# Swap by swap: a nanobody against a Nocardioides cupin protein

The target is the (S)-ureidoglycine aminohydrolase cupin domain-containing protein from Nocardioides.

Target sequence: MYVCTNHSRDPEVVPMTDPDTSVPRFNVHTADFDELPDGSGWMKLLFESPDGARKAGSFKEPGVFHEVMPYDEVLFAIAGSTTLTVDDAPPFELSAGDVCYLRKGQRVTFDNAEDFHDLSIFMRYDEQE

Starting nanobody, numbered sequentially along the chain: QVQLVESGGGLVQAGGSLRLSCAASGRTFFLYSVGWFRQAQGKEREFVATILDSGDDTYYTNSVKGRFTISRDDATNTVYLQMNSLKPEDTAIYYCAATSEIDEDLLDLPDFYAYWGQGTQVTVSS

This is the structural model for those sequences.
């Protein structure tokens, strides 16, 4: 068994994945978030598959961000709100409890409130021909 | 969208060491593979090393193997290049670059990378 840090809120108890915790679990309200180096916000990486194809994280990043989606993303708003503009479509708002699915290649503007907090799952996959 | 900022460059004597950092903005940095490239005066930009988005796979150009080590810390959106046993021919501007595409055969090509930092100068004196 490989011992791997998954950024749990109690690193001395579960600093890495181990066989006794084969179902990793987290509380995004009590987890220790890591400050991003540019001061733009905070993140908590929850897990990452060995090949990197599936990843989950929780984020607290207020402000405006622009992204061409590098993976598909399920985005769940835990608290606060964000206004999303996807490609050339009219903007829409997500608030606590809302979920959306963003696809690789979409051009997205996130306009996140100061208290915006989300959970996101990122997936890359091969499309059928 | 992903903004990359290199730091840690400077002047060092041959045989010395430097550690470069590539700090990234944005919540999706951990989705990207990150490479280091360098450009000596009058030369084309050349591949140095890449670490994949999983963090377990690393690739190096032959001239730096055994001397340079790439690593990443996704909790702080940072990739490092530890450069030991530096030689005058390592003198260059070092750039970090990021890609979300996966193709091991293309990792040494600058065009494979979508986002680039502004570079940090490394000068190794004899």
């Amino acid at each position: 068994m490989y011992v791997c840090t998954n950024h749990s809120r109690d690193p001395e108890v579960v600093p890495m994945t181990d066989p006794d915790t084969s179902v990793p679990r987290f509380n995004v309200h009590t987890a220790d978030f890591d400050e991003l180096p540019d001061g733009s916000g905070w993140m908590k990486l929850l897990f990452e598959s060995p090949d990197g194809a599936r990843k989950a994280g929780s984020f607290k990043e207020p402000g405006v961000f622009h992204e061409v989606m590098p993976y598909d993303e399920v985005l769940f708003a835990i608290a606060g709100s964000t206004t999303l503009t996807v490609d050339d479509a009219p903007p829409f708002e997500l608030s606590a409890g809302d979920v959306c699915y963003l696809r690789k290649g979409q051009r997205v503007t996130f306009d996140n409130a100061e208290d915006f907090h989300d959970l996101s799952i990122f997936m890359r996959y091969d499309e059928q021909e | 969208q992903v903004q990359l900022v290199e730091s840690g460059g400077g002047l060092v004597q041959a045989g010395g060491s430097l550690r470069l950092s590539c700090a990234a903005s944005g919540r999706t940095f951990f989705l990207y593979s990150v490479g280091w490239f360098r450009q000596a005066q009058g030369k084309e930009r050349e591949f140095v090393a890449t670490i994949l988005d999983s963090g377990d796979d690393t690739y190096y150009t032959n001239s730096v193997k055994g001397r340079f080590t790439i690593s990443r810390d996704d909790a702080t959106n940072t990739v490092y290049l530890q450069m030991n046993s530096l030689k005058p021919e390592d003198t260059a501007i070092y750039y970090c670059a990021a890609t979300s595409e996966i193709d091991e055969d293309l990792l040494d090509l600058p065009d494979f990378y979508a986002y680039w930092g502004q570079g940090t100068q490394v000068t190794v004196s004899s």

All structures and binding outcomes here are computed predictions, not measurements.

## Mutant 1: L31→V, Y32→R, E101→I

In terms of predicted binding, L31→V, Y32→R and E101→I together are a step backward from the starting design, our first parent sequence. In the parent's CDR1, L31 rests against target K55, P70, Y71 and F122, and Y32 against P70. In CDR3, E101 forms a salt bridge with target K104. The mutant has no reliable pose, and the blame cannot be divided among its swaps.

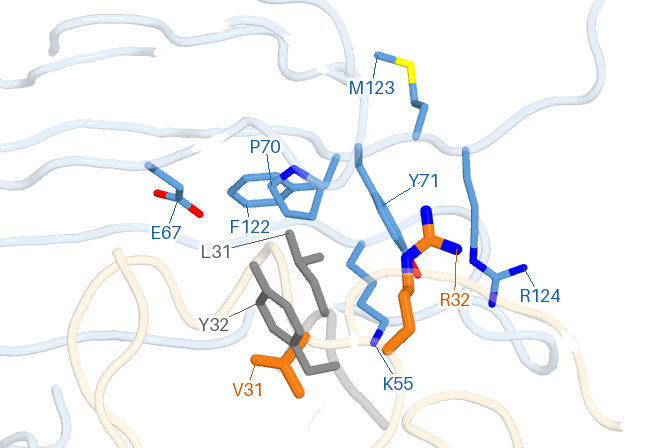
L31→V and Y32→R laid onto the parent's pose, with old side chains gray, new ones orange, and target residues including K55, P70, Y71 and F122 blue. The close-ups each come from a single predicted structure, whose polar contacts are dashed; the text counts only contacts that most of the models share.

## Mutant 2: Y32→I

Compared with the parent sequence, the binder carrying Y32→I shows a loss of predicted affinity. It cannot be placed on the target with confidence. Aromatic rings often stack well on proline, so isoleucine may lack the flat face that Y32 offers target P70.

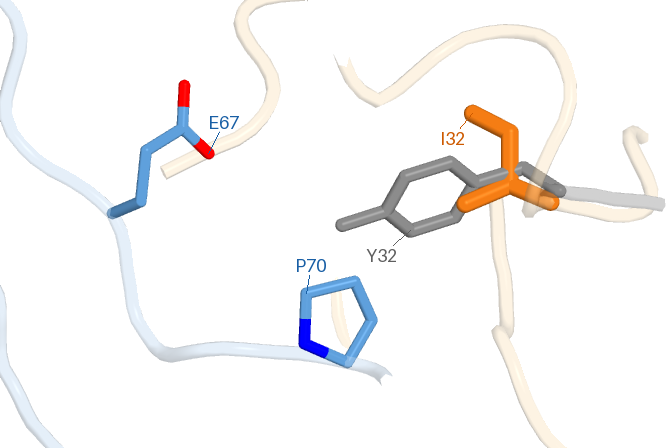
Y32→I beside target E67 and P70.

## Mutant 3: I102→E

The CDR3 swap I102→E leaves modelled binding about as it is. Glutamate keeps isoleucine's packing against target R124 and adds a salt bridge to it, but also sits near the target's negative D126. Attraction and repulsion may cancel, and the parent keeps I102.

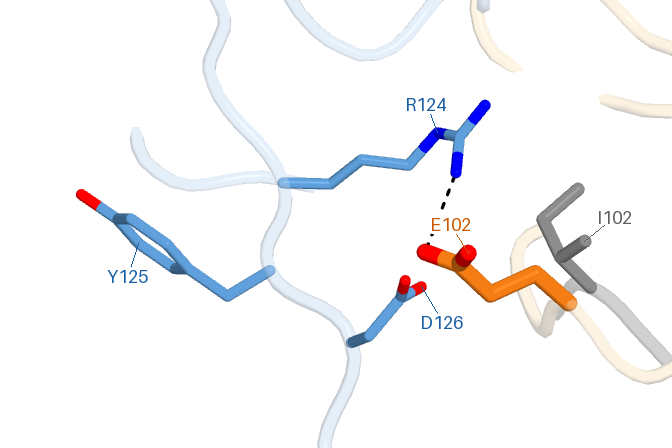
I102→E with target R124, Y125 and D126.

## Mutant 4: L31→F

As I read the prediction, L31→F is a non-event for binding. Phenylalanine still lies against target Y71 and F122, leaves K55 and P70, and gains a backbone hydrogen bond to R124. The pose shifts: binder G26 gains a backbone hydrogen bond to target D38, while binder R27 and T28 lose their polar links to target E73 and E67. The trade looks roughly even, and L31 stays.

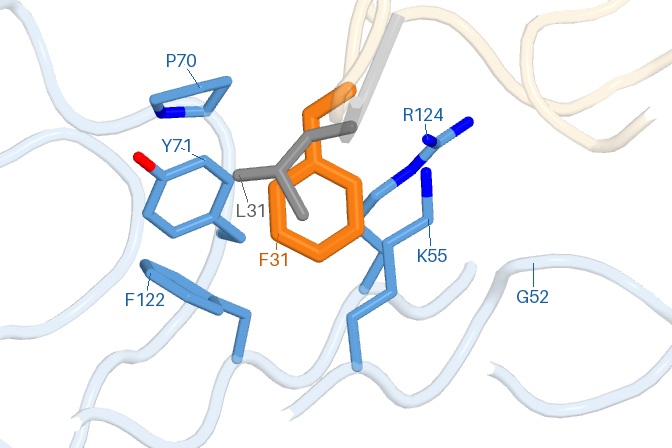
L31→F among target K55, P70, Y71, F122 and R124.

## Mutant 5: F30→I, L31→Q, S54→D

For F30→I, L31→Q and S54→D, the computed result is essentially no change from the parent sequence. At binder position 30, isoleucine retains target K55 and F122 but loses M43, L45 and F59. Binder Q31 keeps leucine's partners except target K55, and D54 in CDR2 settles against target D51, which serine only grazes. Target K55 also switches its salt bridge from binder D53 to framework D74. New contacts may offset the lost hydrophobic packing; none of these swaps is kept.

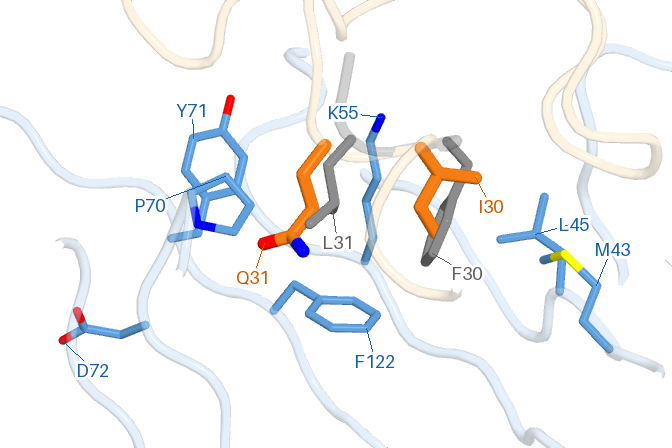
F30→I and L31→Q with target M43, L45, K55, P70, Y71 and F122.

## Mutant 6: S100→P

In terms of predicted binding, S100→P is neither a gain nor a loss. Either residue at this CDR3 position touches target P70, and the loop apparently tolerates proline's stiffness without profiting from it. The parent keeps serine.

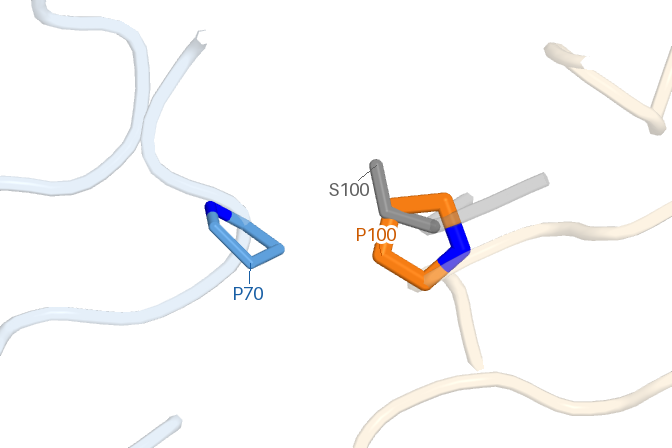
S100→P next to target P70.

## Mutant 7: L31→F, D53→G, S54→K

Compared with the parent sequence, the binder carrying L31→F, D53→G and S54→K is expected to lose affinity. No trustworthy pose emerges. Since L31→F alone is neutral, suspicion falls on the CDR2 swaps or the combination. Glycine removes a side chain that reaches target K55, Y71 and R124 and may loosen the loop, while lysine adds bulk and charge next door.

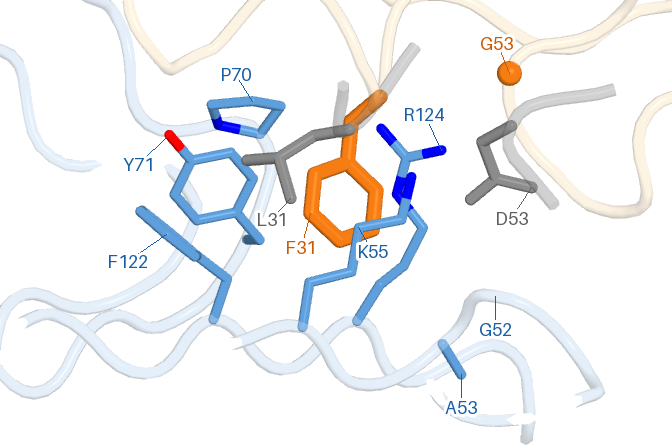
L31→F and D53→G near target K55, Y71, F122 and R124.

## Mutant 8: G26→T, F30→I, E101→T

Introducing G26→T, F30→I and E101→T weakens modelled binding, and the pose becomes uncertain. In the parent, G26 only brushes the target, F30 covers a hydrophobic patch including target M43, L45 and F59, and E101 pairs with target K104. Losing the ring and the charge together may be costly, but F30→I is tolerated in mutant 5, and no swap is isolated here.

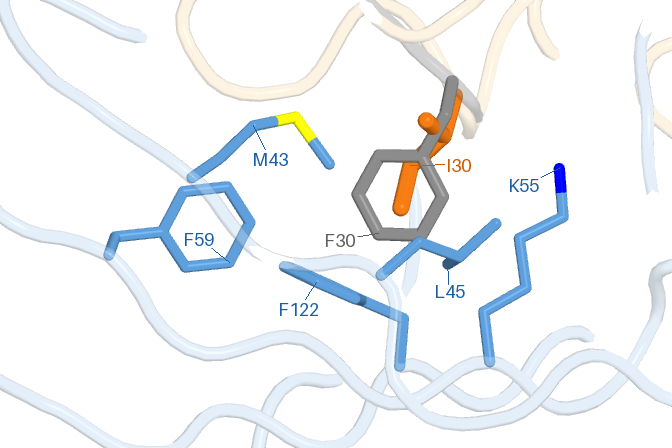
F30→I with target M43, L45, K55, F59 and F122.

## Mutant 9: T28→W

The way I see it, T28→W is a predicted gain for binding. Threonine at this CDR1 position touches target E67 and F122 and hydrogen-bonds to E67. Tryptophan gives up that bond but extends the packing to target F59, M69, P70, E73 and F110. Nearby, binder R27 loses its contact with target F59 and its salt bridge to E73, while binder Q1 gains a backbone hydrogen bond to target E67.

The large indole ring probably fills a mostly hydrophobic space that threonine cannot reach, repaying the lost polar contacts. W28 joins the parent sequence.

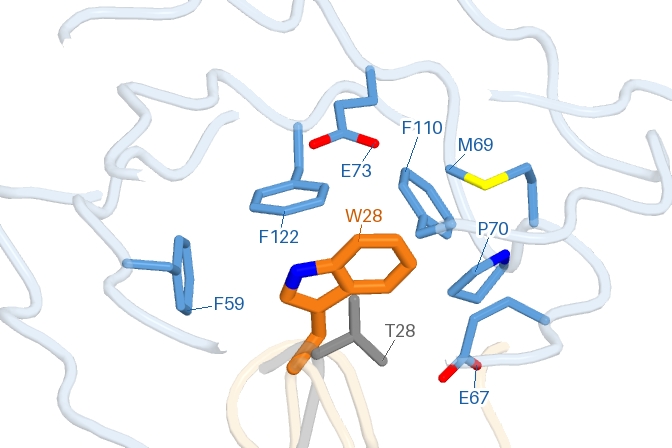
T28→W among target F59, E67, M69, P70, E73, F110 and F122.

## Mutant 10: D53→H

For D53→H, the computed result is about level with the new parent. Aspartate's salt bridges to target K55 and R124 disappear, as does its hydrogen bond to Y71. Histidine instead hydrogen-bonds to target K55 and the backbone of G52. This suggests that hydrogen bonds can stand in for charge here. The swap is not carried forward.

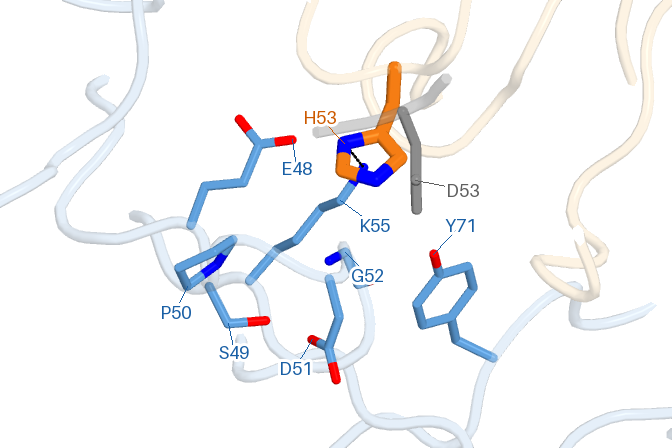
D53→H near target D51, G52, K55 and Y71.

## Mutant 11: I102→V

In terms of predicted binding, I102→V is an improvement over the parent sequence. Both side chains lean on target R124, and elsewhere binder D53 merely stops packing against target K55. These contacts do not explain the gain. V102 is carried forward.

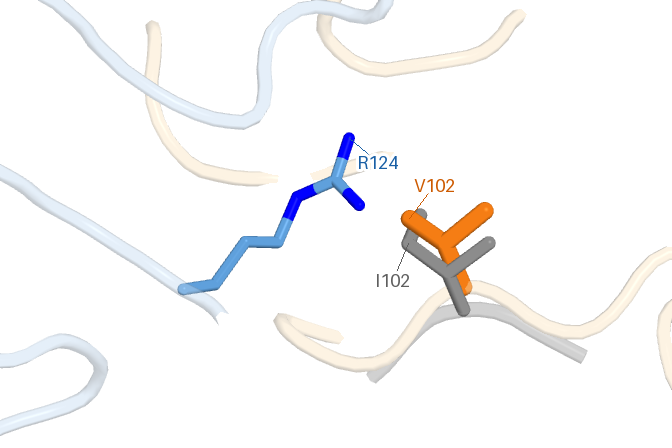
I102→V beside target R124.

## Mutant 12: R27→Y, F30→P, S100→R

Compared with the parent sequence, the binder carrying R27→Y, F30→P and S100→R shows a large loss of predicted affinity. With no dependable pose, we can reason only from the parent. Tyrosine cannot keep R27's salt bridge to target E61, proline removes F30's ring and constrains CDR1, and arginine may crowd target P70. Any or all could contribute.

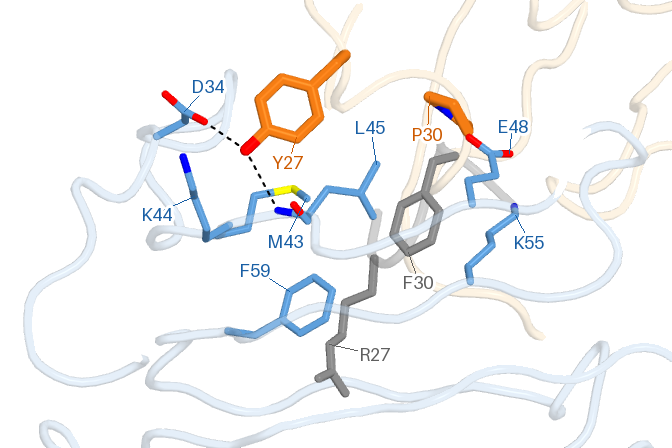
F30→P and R27→Y with target residues including M43, L45, K55 and F59.

## Mutant 13: Y32→L

The swap Y32→L weakens modelled binding. Leucine loses tyrosine's hold on target P70 and finds no lasting replacement. The pose shifts, with binder R27 moving from target F65 and E67 toward D118, and binder W28 losing target F59 while gaining a hydrogen bond to E67. Together with mutant 2, this suggests that hydrophobicity alone cannot replace this tyrosine.

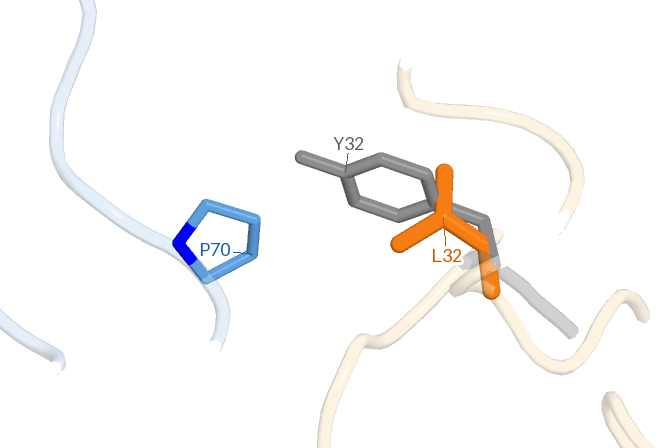
Y32→L beside target P70.

## Mutant 14: T99→V

As I read the prediction, T99→V is a gain for binding. Neither residue at this CDR3 position makes stable contact with the target, so the interface offers no explanation. Exchanging a hydroxyl for a methyl might help the loop settle within the binder. V99 enters the parent sequence.

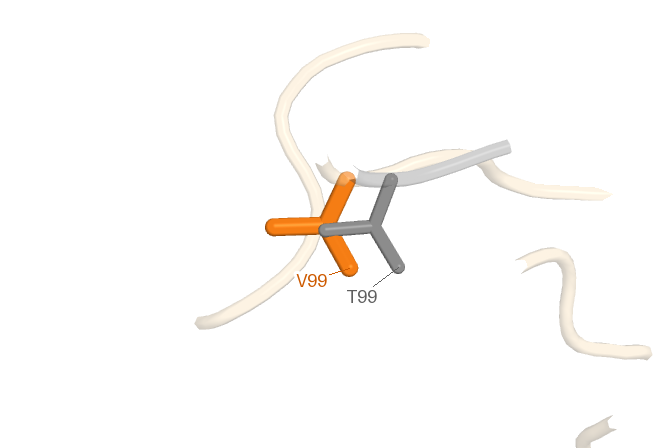
T99→V, with no target residue close enough to be drawn.

## Mutant 15: G55→D

For G55→D, the computed result is a regression from the parent sequence. This CDR2 position has no consistent target contact before or after, leaving the loss unexplained. One possibility is that the loop needs backbone angles that come most easily to glycine, which stays.

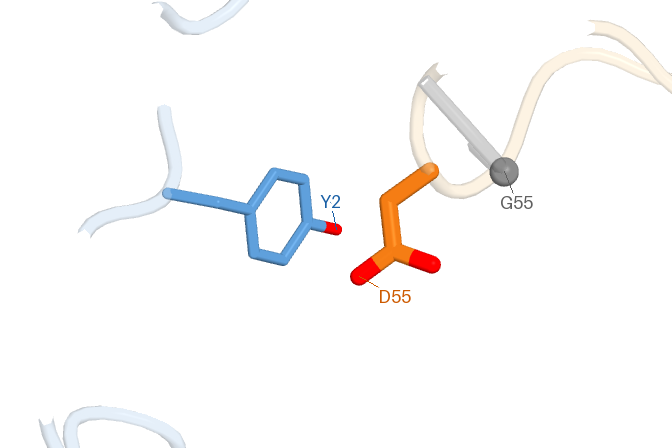
Binder G55→D with target Y2.

## Mutant 16: G26→L, D53→N, A114→D

In terms of predicted binding, G26→L, D53→N and A114→D together improve on the parent sequence. Binder positions 26 in CDR1 and 114 in CDR3 make no sustained target contact in either form. N53 gives up the salt bridges to target K55 and R124, keeps the hydrogen bond to Y71, and adds backbone-mediated ones with G52 and K55.

Meanwhile, binder R27 gains a salt bridge to target E67 and packing against F110, and binder F30 gains a backbone hydrogen bond to target K55. This richer network may explain the improvement, but no single swap can claim it. All three are kept.

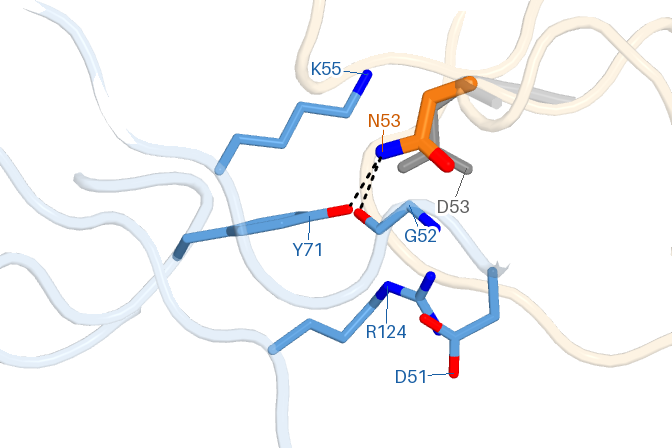
D53→N among target D51, G52, K55, Y71 and R124.

## The resulting design

The best design is mutant 16, which carries G26→L, T28→W, D53→N, T99→V, I102→V and A114→D. It is predicted to bind far better than the starting nanobody, with a confidently modelled interface.

Final sequence: QVQLVESGGGLVQAGGSLRLSCAASLRWFFLYSVGWFRQAQGKEREFVATILNSGDDTYYTNSVKGRFTISRDDATNTVYLQMNSLKPEDTAIYYCAAVSEVDEDLLDLPDFYDYWGQGTQVTVSS

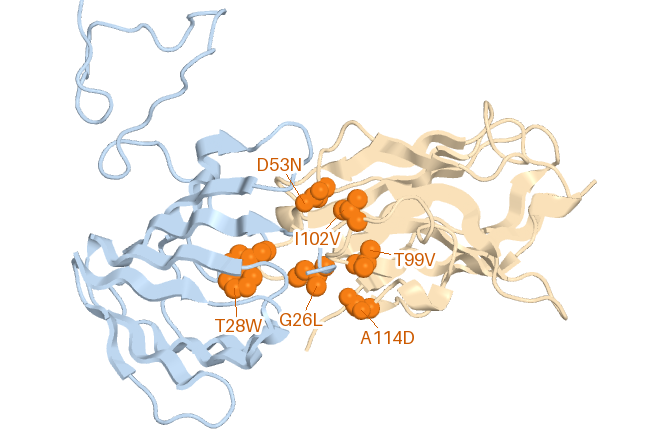
The whole final complex, with the target pale blue, the binder pale orange, and side chains that differ from the start as orange spheres.

## What this target wants

The predictions favor an interface carried by the binder's CDR1. Tryptophan at 28 reaches target F59, M69, F110 and F122, phenylalanine at 30 covers target M43 and L45, and tyrosine at 32 meets target P70. Alongside them, binder R27 pairs with the target's acidic E61 and E67, while position 31 accepts leucine or phenylalanine.

Elsewhere in the binder, they favor a hydrogen-bonding side chain at 53, which need not be charged, and valine at 99 and 102. Binder E101 retains its salt bridge to target K104, though its worth is never tested alone.

The predictions argue against aliphatic replacements for binder Y32, aspartate in place of binder G55, and especially the combination of R27→Y, F30→P and S100→R. They also show no advantage for glutamate at 102, where a new salt bridge comes with a like charge close by.